Student: Which surface does this minibinder cover on its target, the Pseudomonas cobalamin biosynthesis protein CobE?

The target is: MTPPPTPQTLVAGLGCRRGCSAEELLTLMNESLNHAGIALSAIRALASIDSKRDEPGLIQLAQQLKLPFEVFSAQQLAVFAPRLSHQSPVSYAHTGCFGVAESAALALCERVTGQRATLRVTRQTSDNATFALATGL

The starting binder is: VVYELEDGMIITEEEFEEAKKIYDELMKKMGNDLEKLQEIAMLFYERIKKYDNEQRKRYMRAFYFYIYLKDGITFEEFLKKYKDDV

A model of the two together, with the target as the first chain:
């Protein structure tokens, strides 16, 4: 008889173009989570970069899912550069970090767990959005 | 002299001239191969990594601004191509 698995903390990181709809964000999340075999209900929180604090699509998504939405400064996210699946110089030139979705997921997951986080789902993209998923050890 | 970019970022002439010099050096080392532009951008970052975070961002924007002046490719075109967190 196998013991039950220890619950893992799952945190979503999101990036988007200005004006990206909550519908596009949710579609990207659902497709990514379904491919990974993860239920949407398993997500504990949403994270992004502080320049997206007031982005209506992200706010609406967080409200629809009833999840906390937290943001981080570019400086807070930049320290995660070595742990990203891909470092984007265009992202750095635009935002000050090498990848918003992956960095924000790692940052928030570490904040809520107090443990080193890893990427459970690396960066996924749609036309106007990015998604990543981090888990605590 | 300063350069004002389309999003309002201000780059000093000194920052631009340093970015231009580093870009030209790296592009020459990489055989003037535009297909290696993202690799060149990361090597450029390593050269300006010594600056603080705000300066580094300005240098990276200066890198793409120089490409615009040379080749006519806008920063918006790069943002669309890579779909990274815009």
């Amino acid at each position: 008889m196998t013991p039950p698995p220890t619950p893992q903390t799952l945190v979503a990181g999101l990036g988007c173009r200005r004006g990206c709809s909550a519908e596009e964000l949710l579609t990207l999340m659902n497709e990514s989570l379904n491919h990974a075999g993860i239920a949407l209900s398993a997500i504990r929180a949403l994270a992004s970069i502080d320049s997206k604090r007031d982005e209506p699509g992200l706010i609406q998504l967080a409200q629809q899912l009833k999840l906390p939405f937290e943001v981080f400064s570019a400086q807070q996210l930049a320290v995660f550069a070595p742990r990203l699946s891909h470092q984007s110089p265009v992202s750095y030139a635009h935002t000050g970090c090498f990848g918003v979705a992956e960095s924000a997921a790692l940052a928030l997951c570490e904040r809520v767990t107090g443990q080193r986080a890893t990427l459970r789902v690396t960066r996924q993209t749609s036309d106007n959005a990015t998604f990543a998923l981090a888990t605590g050890l | 002299v300063v350069y004002e970019l389309e999003d309002g970022m201000i780059i000093t002439e000194e920052e631009f001239e340093e970015a231009k010099k580093i870009y030209d050096e790296l592009m020459k080392k990489m055989g003037n191969d535009l297909e290696k532009l993202q690799e060149i951008a990361m090597l450029f970052y390593e050269r300006i990594k010594k600056y603080d975070n705000e300066q580094r961002k300005r240098y990276m924007r200066a890198f793409y601004f120089y490409i615009y002046l040379k080749d006519g490719i806008t920063f918006e075109e790069f943002l669309k191509k890579y779909k990274d967190d815009v």

Tutor: Mainly a short target helix carrying Pro89, Val90, Tyr92, Ala93 and His94, along with nearby loops. The binder's second, third and fourth helices surround it, and its tail lies alongside. All structures and outcomes here are computed predictions, with no binding measurements behind them.

Student: What does Arg56→Phe + Lys80→Asp do to the binder? Arg56, in helix three, rests on target Tyr92, while Lys80, in helix four, grazes target Arg17.

Tutor: The design ranks far lower than the start, which remains the running best. No reliable pose emerges, so contacts cannot explain the drop, and either swap could be responsible.

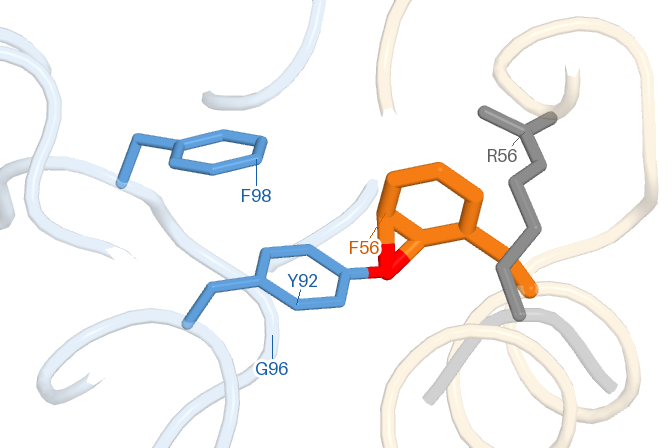
Arg56→Phe near target Tyr92, Gly96 and Phe98, with the old side chain gray, the new one orange and target residues blue. Only one of the repeated predictions is pictured each time, with dashes for its possible hydrogen bonds; the description keeps to bonds found in a majority of the models.

Student: And Gln38→Asn + Asp85→Asn? Gln38, in helix two, touches target Pro89; Asp85, in the tail, only brushes target Lys52, Ser91, His94 and Thr95.

Tutor: Predicted binding is stronger, and this becomes the running best. Asn38 keeps the proline contact. Asn85 pairs backbone to backbone with target Cys16, lies against Arg17, Asn128 and Ala129, and hydrogen-bonds to the target backbone at Ser126, Asp127 and Ala129. An amide can donate hydrogen bonds that a carboxylate cannot, which may anchor the tail, though neither swap is isolated.

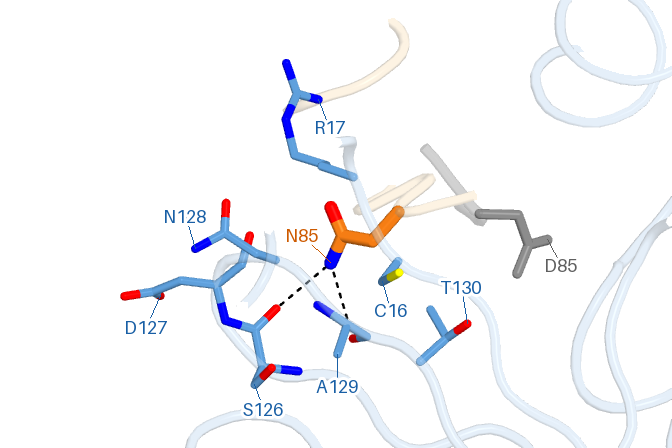
Asp85→Asn with target Cys16, Arg17 and Ser126 through Thr130.

Student: What about Tyr64→Val? This helix-three ring covers target Pro89, Val90 and Ala93 and hydrogen-bonds to Val90's backbone.

Tutor: It is predicted to impair binding severely, so tyrosine stays. The binder has no dependable placement, probably because valine is too short to cover that nonpolar patch and has no hydroxyl.

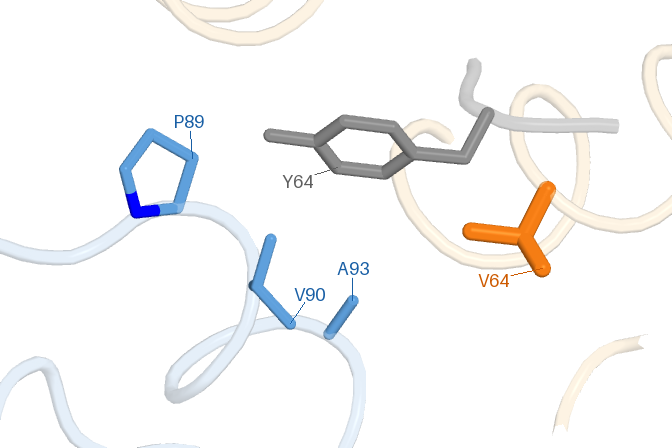
Tyr64→Val beside target Pro89, Val90 and Ala93.

Student: How does Asn53→Lys + Phe75→Tyr fare? Asn53, in helix three, hydrogen-bonds to target Tyr92; Phe75, in helix four, sits against target Ala93 and His94.

Tutor: It ranks far lower and is dropped. The pose is too uncertain to explain why; an added hydroxyl might fit poorly, but so might the lysine.

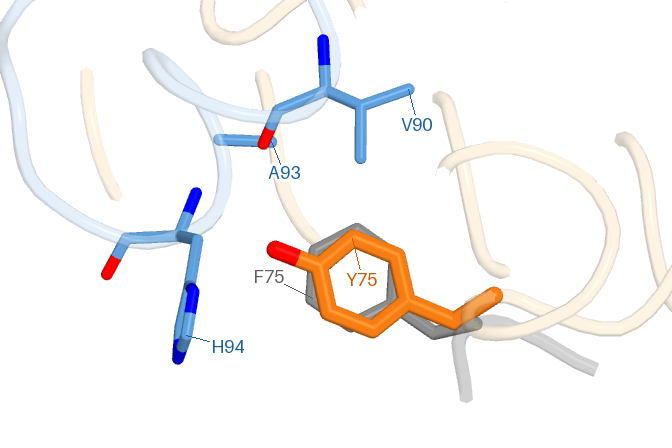
Phe75→Tyr, laid onto the earlier design's pose, with target Val90, Ala93 and His94.

Student: And Tyr45→Phe, in helix two, where the ring meets target Tyr92 and Phe98?

Tutor: This ranks higher and is the new running best. Phenylalanine keeps both aromatic partners, although binder Asn38 and Val86 lose contacts. The ring appears sufficient here, and removing the hydroxyl may spare the cost of stripping water from it.

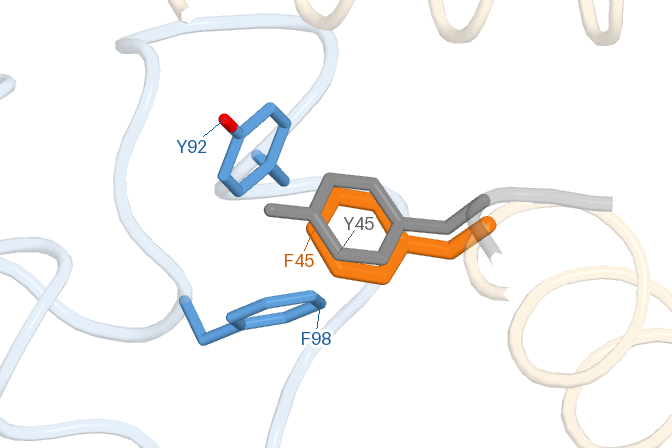
Tyr45→Phe against target Tyr92 and Phe98.

Student: In the tail, Asp84 touches target Ser91. What comes of Asp84→Gln?

Tutor: Predicted binding is weaker, so aspartate stays. Glutamine merely skims target Val90. Binder Arg61 gains target His94, but binder Met42, Met60 and Phe75 each lose a contact, suggesting that the longer, neutral side chain shifts the wider fit.

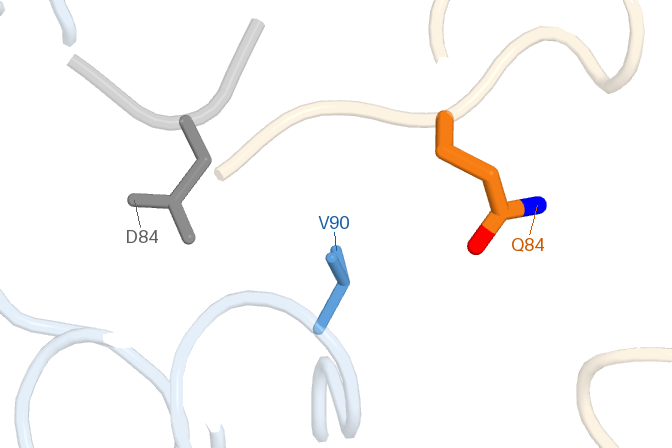
Asp84→Gln near target Val90, with the old binder laid onto the new pose.

Student: Its neighbor Lys83 touches target Thr125 and makes a backbone hydrogen bond to target Arg123. What about Lys83→Asp?

Tutor: That ranks lower and is not kept. Asp83 hardly reaches target Arg123, although binder Asp84 gains a salt bridge to it. Lysine's long side chain may help seat the tail in a way the new salt bridge cannot replace.

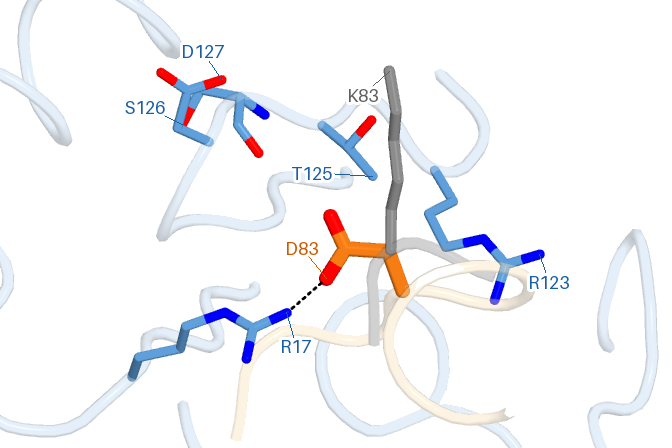
Lys83→Asp with target Arg17, Arg123 and Thr125 through Asp127.

Student: And Glu76→Arg + Lys80→Met, in helix four? Glu76 forms a salt bridge with target Arg17, while Lys80 has no steady partner.

Tutor: The pair is predicted to impair binding and is set aside. Neither new residue holds onto the target. Putting a positive charge in place of the salt bridge is the likely cost, though methionine may contribute.

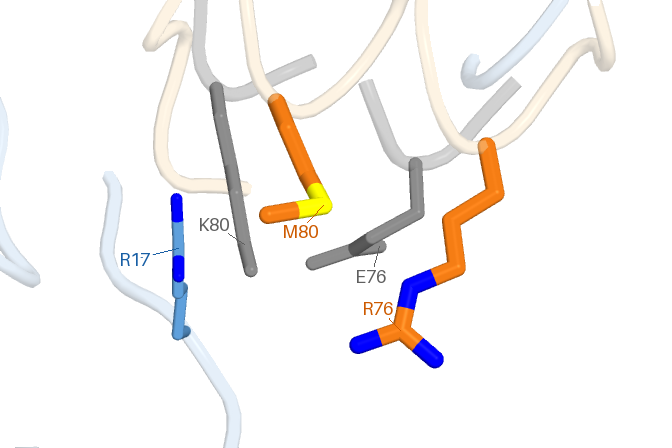
Glu76→Arg + Lys80→Met near target Arg17.

Student: What about Leu79→Gln + Asp84→Tyr? Leu79, in helix four, lies on target Val90 and His94, and Asp84 on target Ser91.

Tutor: Predicted binding is much weaker, and the running best stands. Both new residues hydrogen-bond to target His94, and the tyrosine also reaches target Thr95. However, binder Glu76 loses its salt bridge and binder Phe78 leaves target Val90. The added contacts may be worth less than those displaced.

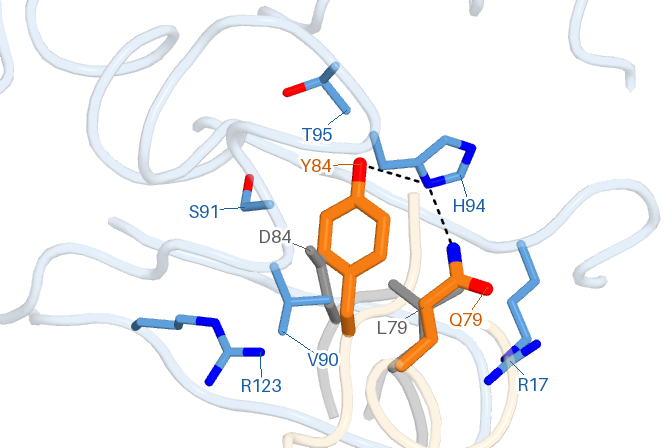
Leu79→Gln + Asp84→Tyr among target Arg17, Val90, Ser91, His94 and Thr95.

Student: In helix three, Arg56 meets target Tyr92, and Met60 spans target Pro89, Tyr92 and Ala93. How does Arg56→Glu + Met60→Ala do?

Tutor: It ranks far lower and is discarded, with no trustworthy pose. Alanine plausibly leaves a hollow in the middle of the interface, but the charge reversal could matter too.

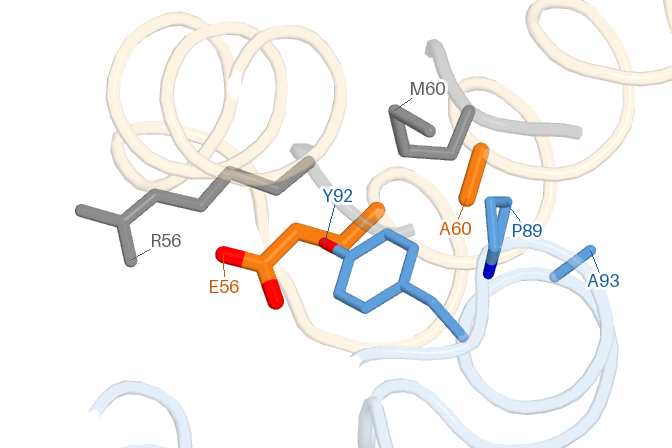
Arg56→Glu + Met60→Ala beside target Pro89, Tyr92 and Ala93.

Student: And Asn85→Ser + Val86→Ala? Asn85 bonds to the target backbone at Cys16, Ser126 and Ala129; the terminal Val86 touches target Thr95 and Val100.

Tutor: Predicted binding is about the same, and neither swap is adopted. Serine pairs its backbone with target Cys16 and Arg17, while alanine makes only glancing contacts. Backbone bonding may let this tip tolerate smaller side chains.

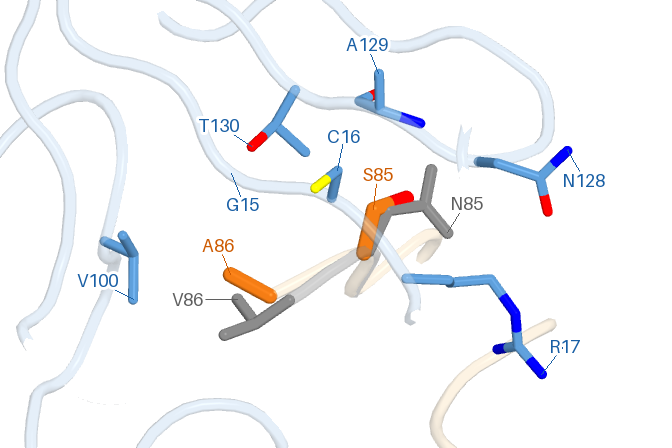
Asn85→Ser + Val86→Ala with target Cys16, Arg17, Val100 and Ala129.

Student: What of Lys57→Met + Phe75→Leu? Lys57, in helix three, lies along target Thr95 and Gly96, and Phe75 against target Ala93 and His94.

Tutor: The ranking hardly moves, so the running best is unchanged. Both replacements keep those contacts, and methionine adds target Tyr92. Nonpolar bulk may matter more here than lysine's charge or phenylalanine's aromaticity.

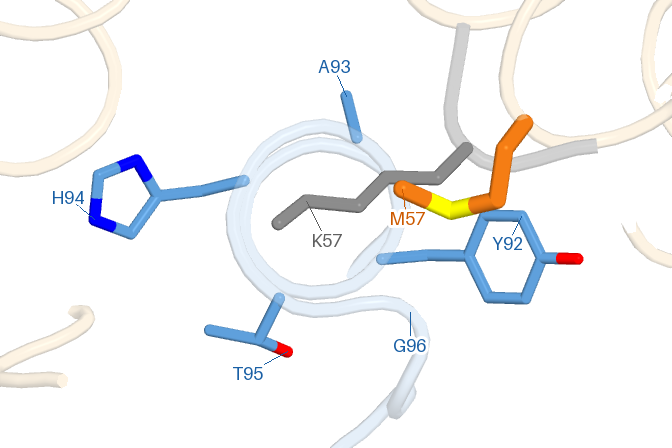
Lys57→Met beside target Tyr92 through Gly96.

Student: In helix four, Phe78 and Leu79 both touch target Val90, and Leu79 also meets target His94. What about Phe78→Val + Leu79→Glu?

Tutor: It is predicted to impair binding greatly and is dropped. Valine scarcely reaches target Val90. Glutamate hydrogen-bonds to target His94 and takes over the Arg17 salt bridge from binder Glu76. Binder Tyr64 loses its hydrogen bond to Val90, and binder Tyr82 its contact there, so looser packing around that valine may be the cause.

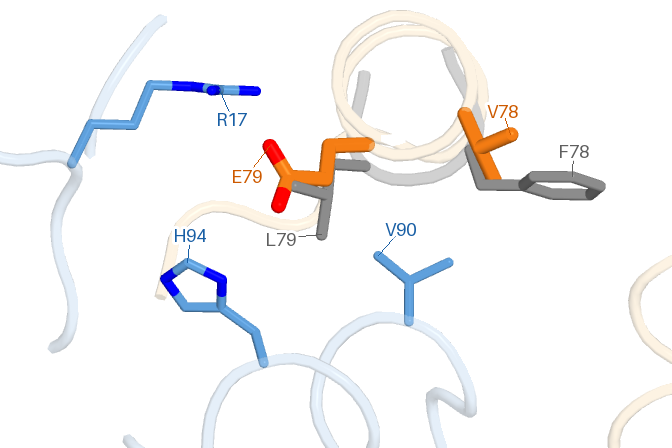
Phe78→Val + Leu79→Glu with target Arg17, Val90 and His94.

Student: And Arg56→Val + Leu79→Ile, where arginine meets target Tyr92, and leucine target Val90 and His94?

Tutor: It ranks about level with the running best, which stays. Valine still touches Tyr92, and isoleucine keeps only His94. Apparently neither original side chain is indispensable.

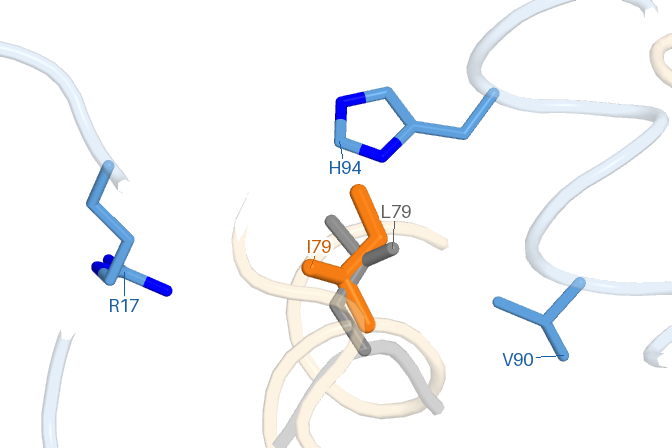
Leu79→Ile near target Arg17, Val90 and His94.

Student: How about Asn53→Gln + Leu79→Lys? Asn53 now touches target Gln75, and Leu79 still lies on target Val90 and His94.

Tutor: This is predicted to improve binding and becomes the running best. Gln53 keeps its partner and adds a hydrogen bond to the backbone of target Gly96, perhaps through its longer reach. Lys79 rests on target His94, where its carbon chain may stand in for leucine. The credit cannot be divided between them.

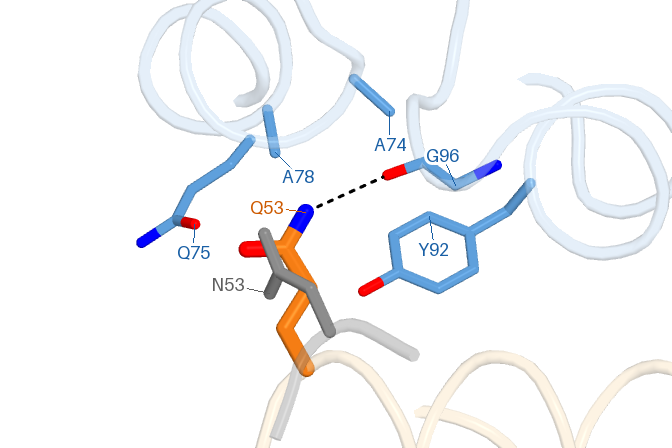
Asn53→Gln with target Gln75, Tyr92 and Gly96.

Student: And Phe75→Ser + Asn85→Ser? Phe75 covers target Val90, Ala93 and His94, while Asn85 holds the target backbone at Cys16, Ser126 and Ala129.

Tutor: Predicted binding is far weaker, so neither is kept. Ser75 has no lasting contact, and Ser85 only faint ones. Since serine at 85 is tolerated in an earlier pairing, lost bulk at 75 is the likelier cause, though unproven.

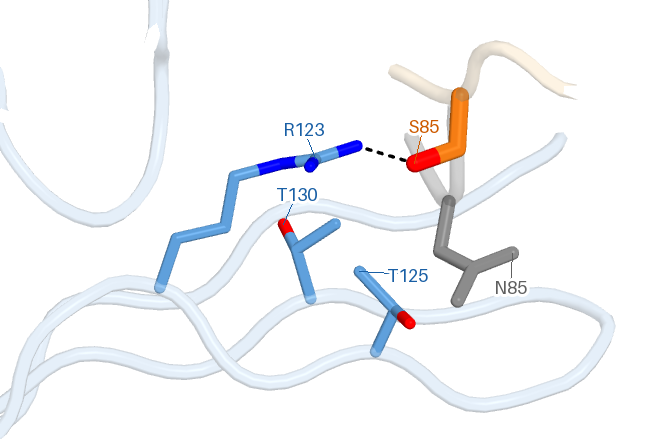
Asn85→Ser near target Arg123, Thr125 and Thr130, with the old binder laid onto the new pose.

Student: What about Arg61→Gly + Asn85→Asp? Arg61, in helix three, just brushes target Ala93, and Asn85 has those same backbone partners.

Tutor: The design ranks far lower and is rejected. Without a credible pose, the reasons are conjecture: glycine may destabilize the helix, and aspartate lacks the amide's hydrogen-bond donor.

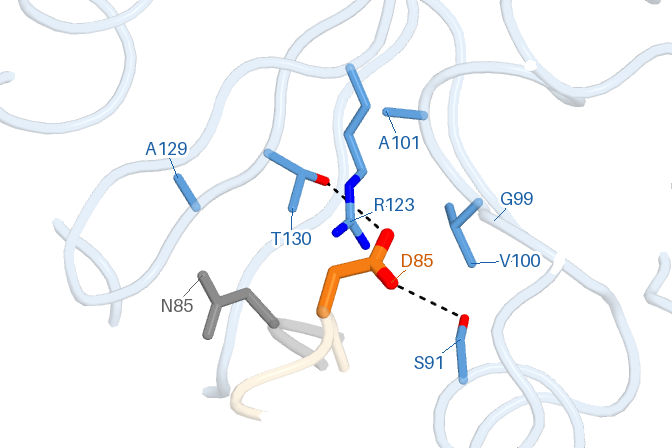
Asn85→Asp with target Ser91, Val100, Arg123, Ala129 and Thr130.

Student: Which design is best overall?

Tutor: The one carrying Gln38→Asn + Tyr45→Phe + Asn53→Gln + Leu79→Lys + Asp85→Asn. It ranks far higher than the start, and its interface is predicted with confidence.

Its sequence is: VVYELEDGMIITEEEFEEAKKIYDELMKKMGNDLEKLNEIAMLFFERIKKYDQEQRKRYMRAFYFYIYLKDGITFEEFKKKYKDNV

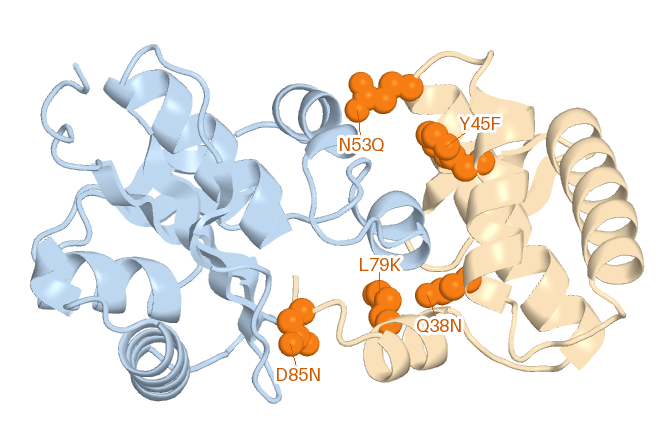
The whole final complex, with the target pale blue, the binder pale orange and side chains that differ from the start as orange spheres.

Student: So what does this target want from a binder?

Tutor: The predictions favor a nonpolar cradle around the target's short helix. Binder Phe45 meets target Tyr92 and Phe98, while binder Met42, Met60, Tyr64 and Phe75 together cover target Pro89, Val90 and Ala93. Leucine also appears acceptable at 75.

Around that core, they favor polar anchors: binder Gln53 reaching the backbone of target Gly96, Glu76 facing target Arg17, and a Lys83, Asp84, Asn85 tail that hydrogen-bonds to target Arg123, His94 and Cys16. Binder positions 56, 57 and 79 accept some variety, with the tolerated side chains all offering carbon surface for packing.

They disfavor shrinking binder Tyr64, glutamine at 84 and aspartate at 83. On the less certain evidence of paired swaps, they also disfavor small residues at 60, 75 and 78, glycine at 61, a positive charge at 76 and an acid at 85. New hydrogen bonds seem a poor trade when existing packing around target Val90 gives way along with the Glu76 salt bridge.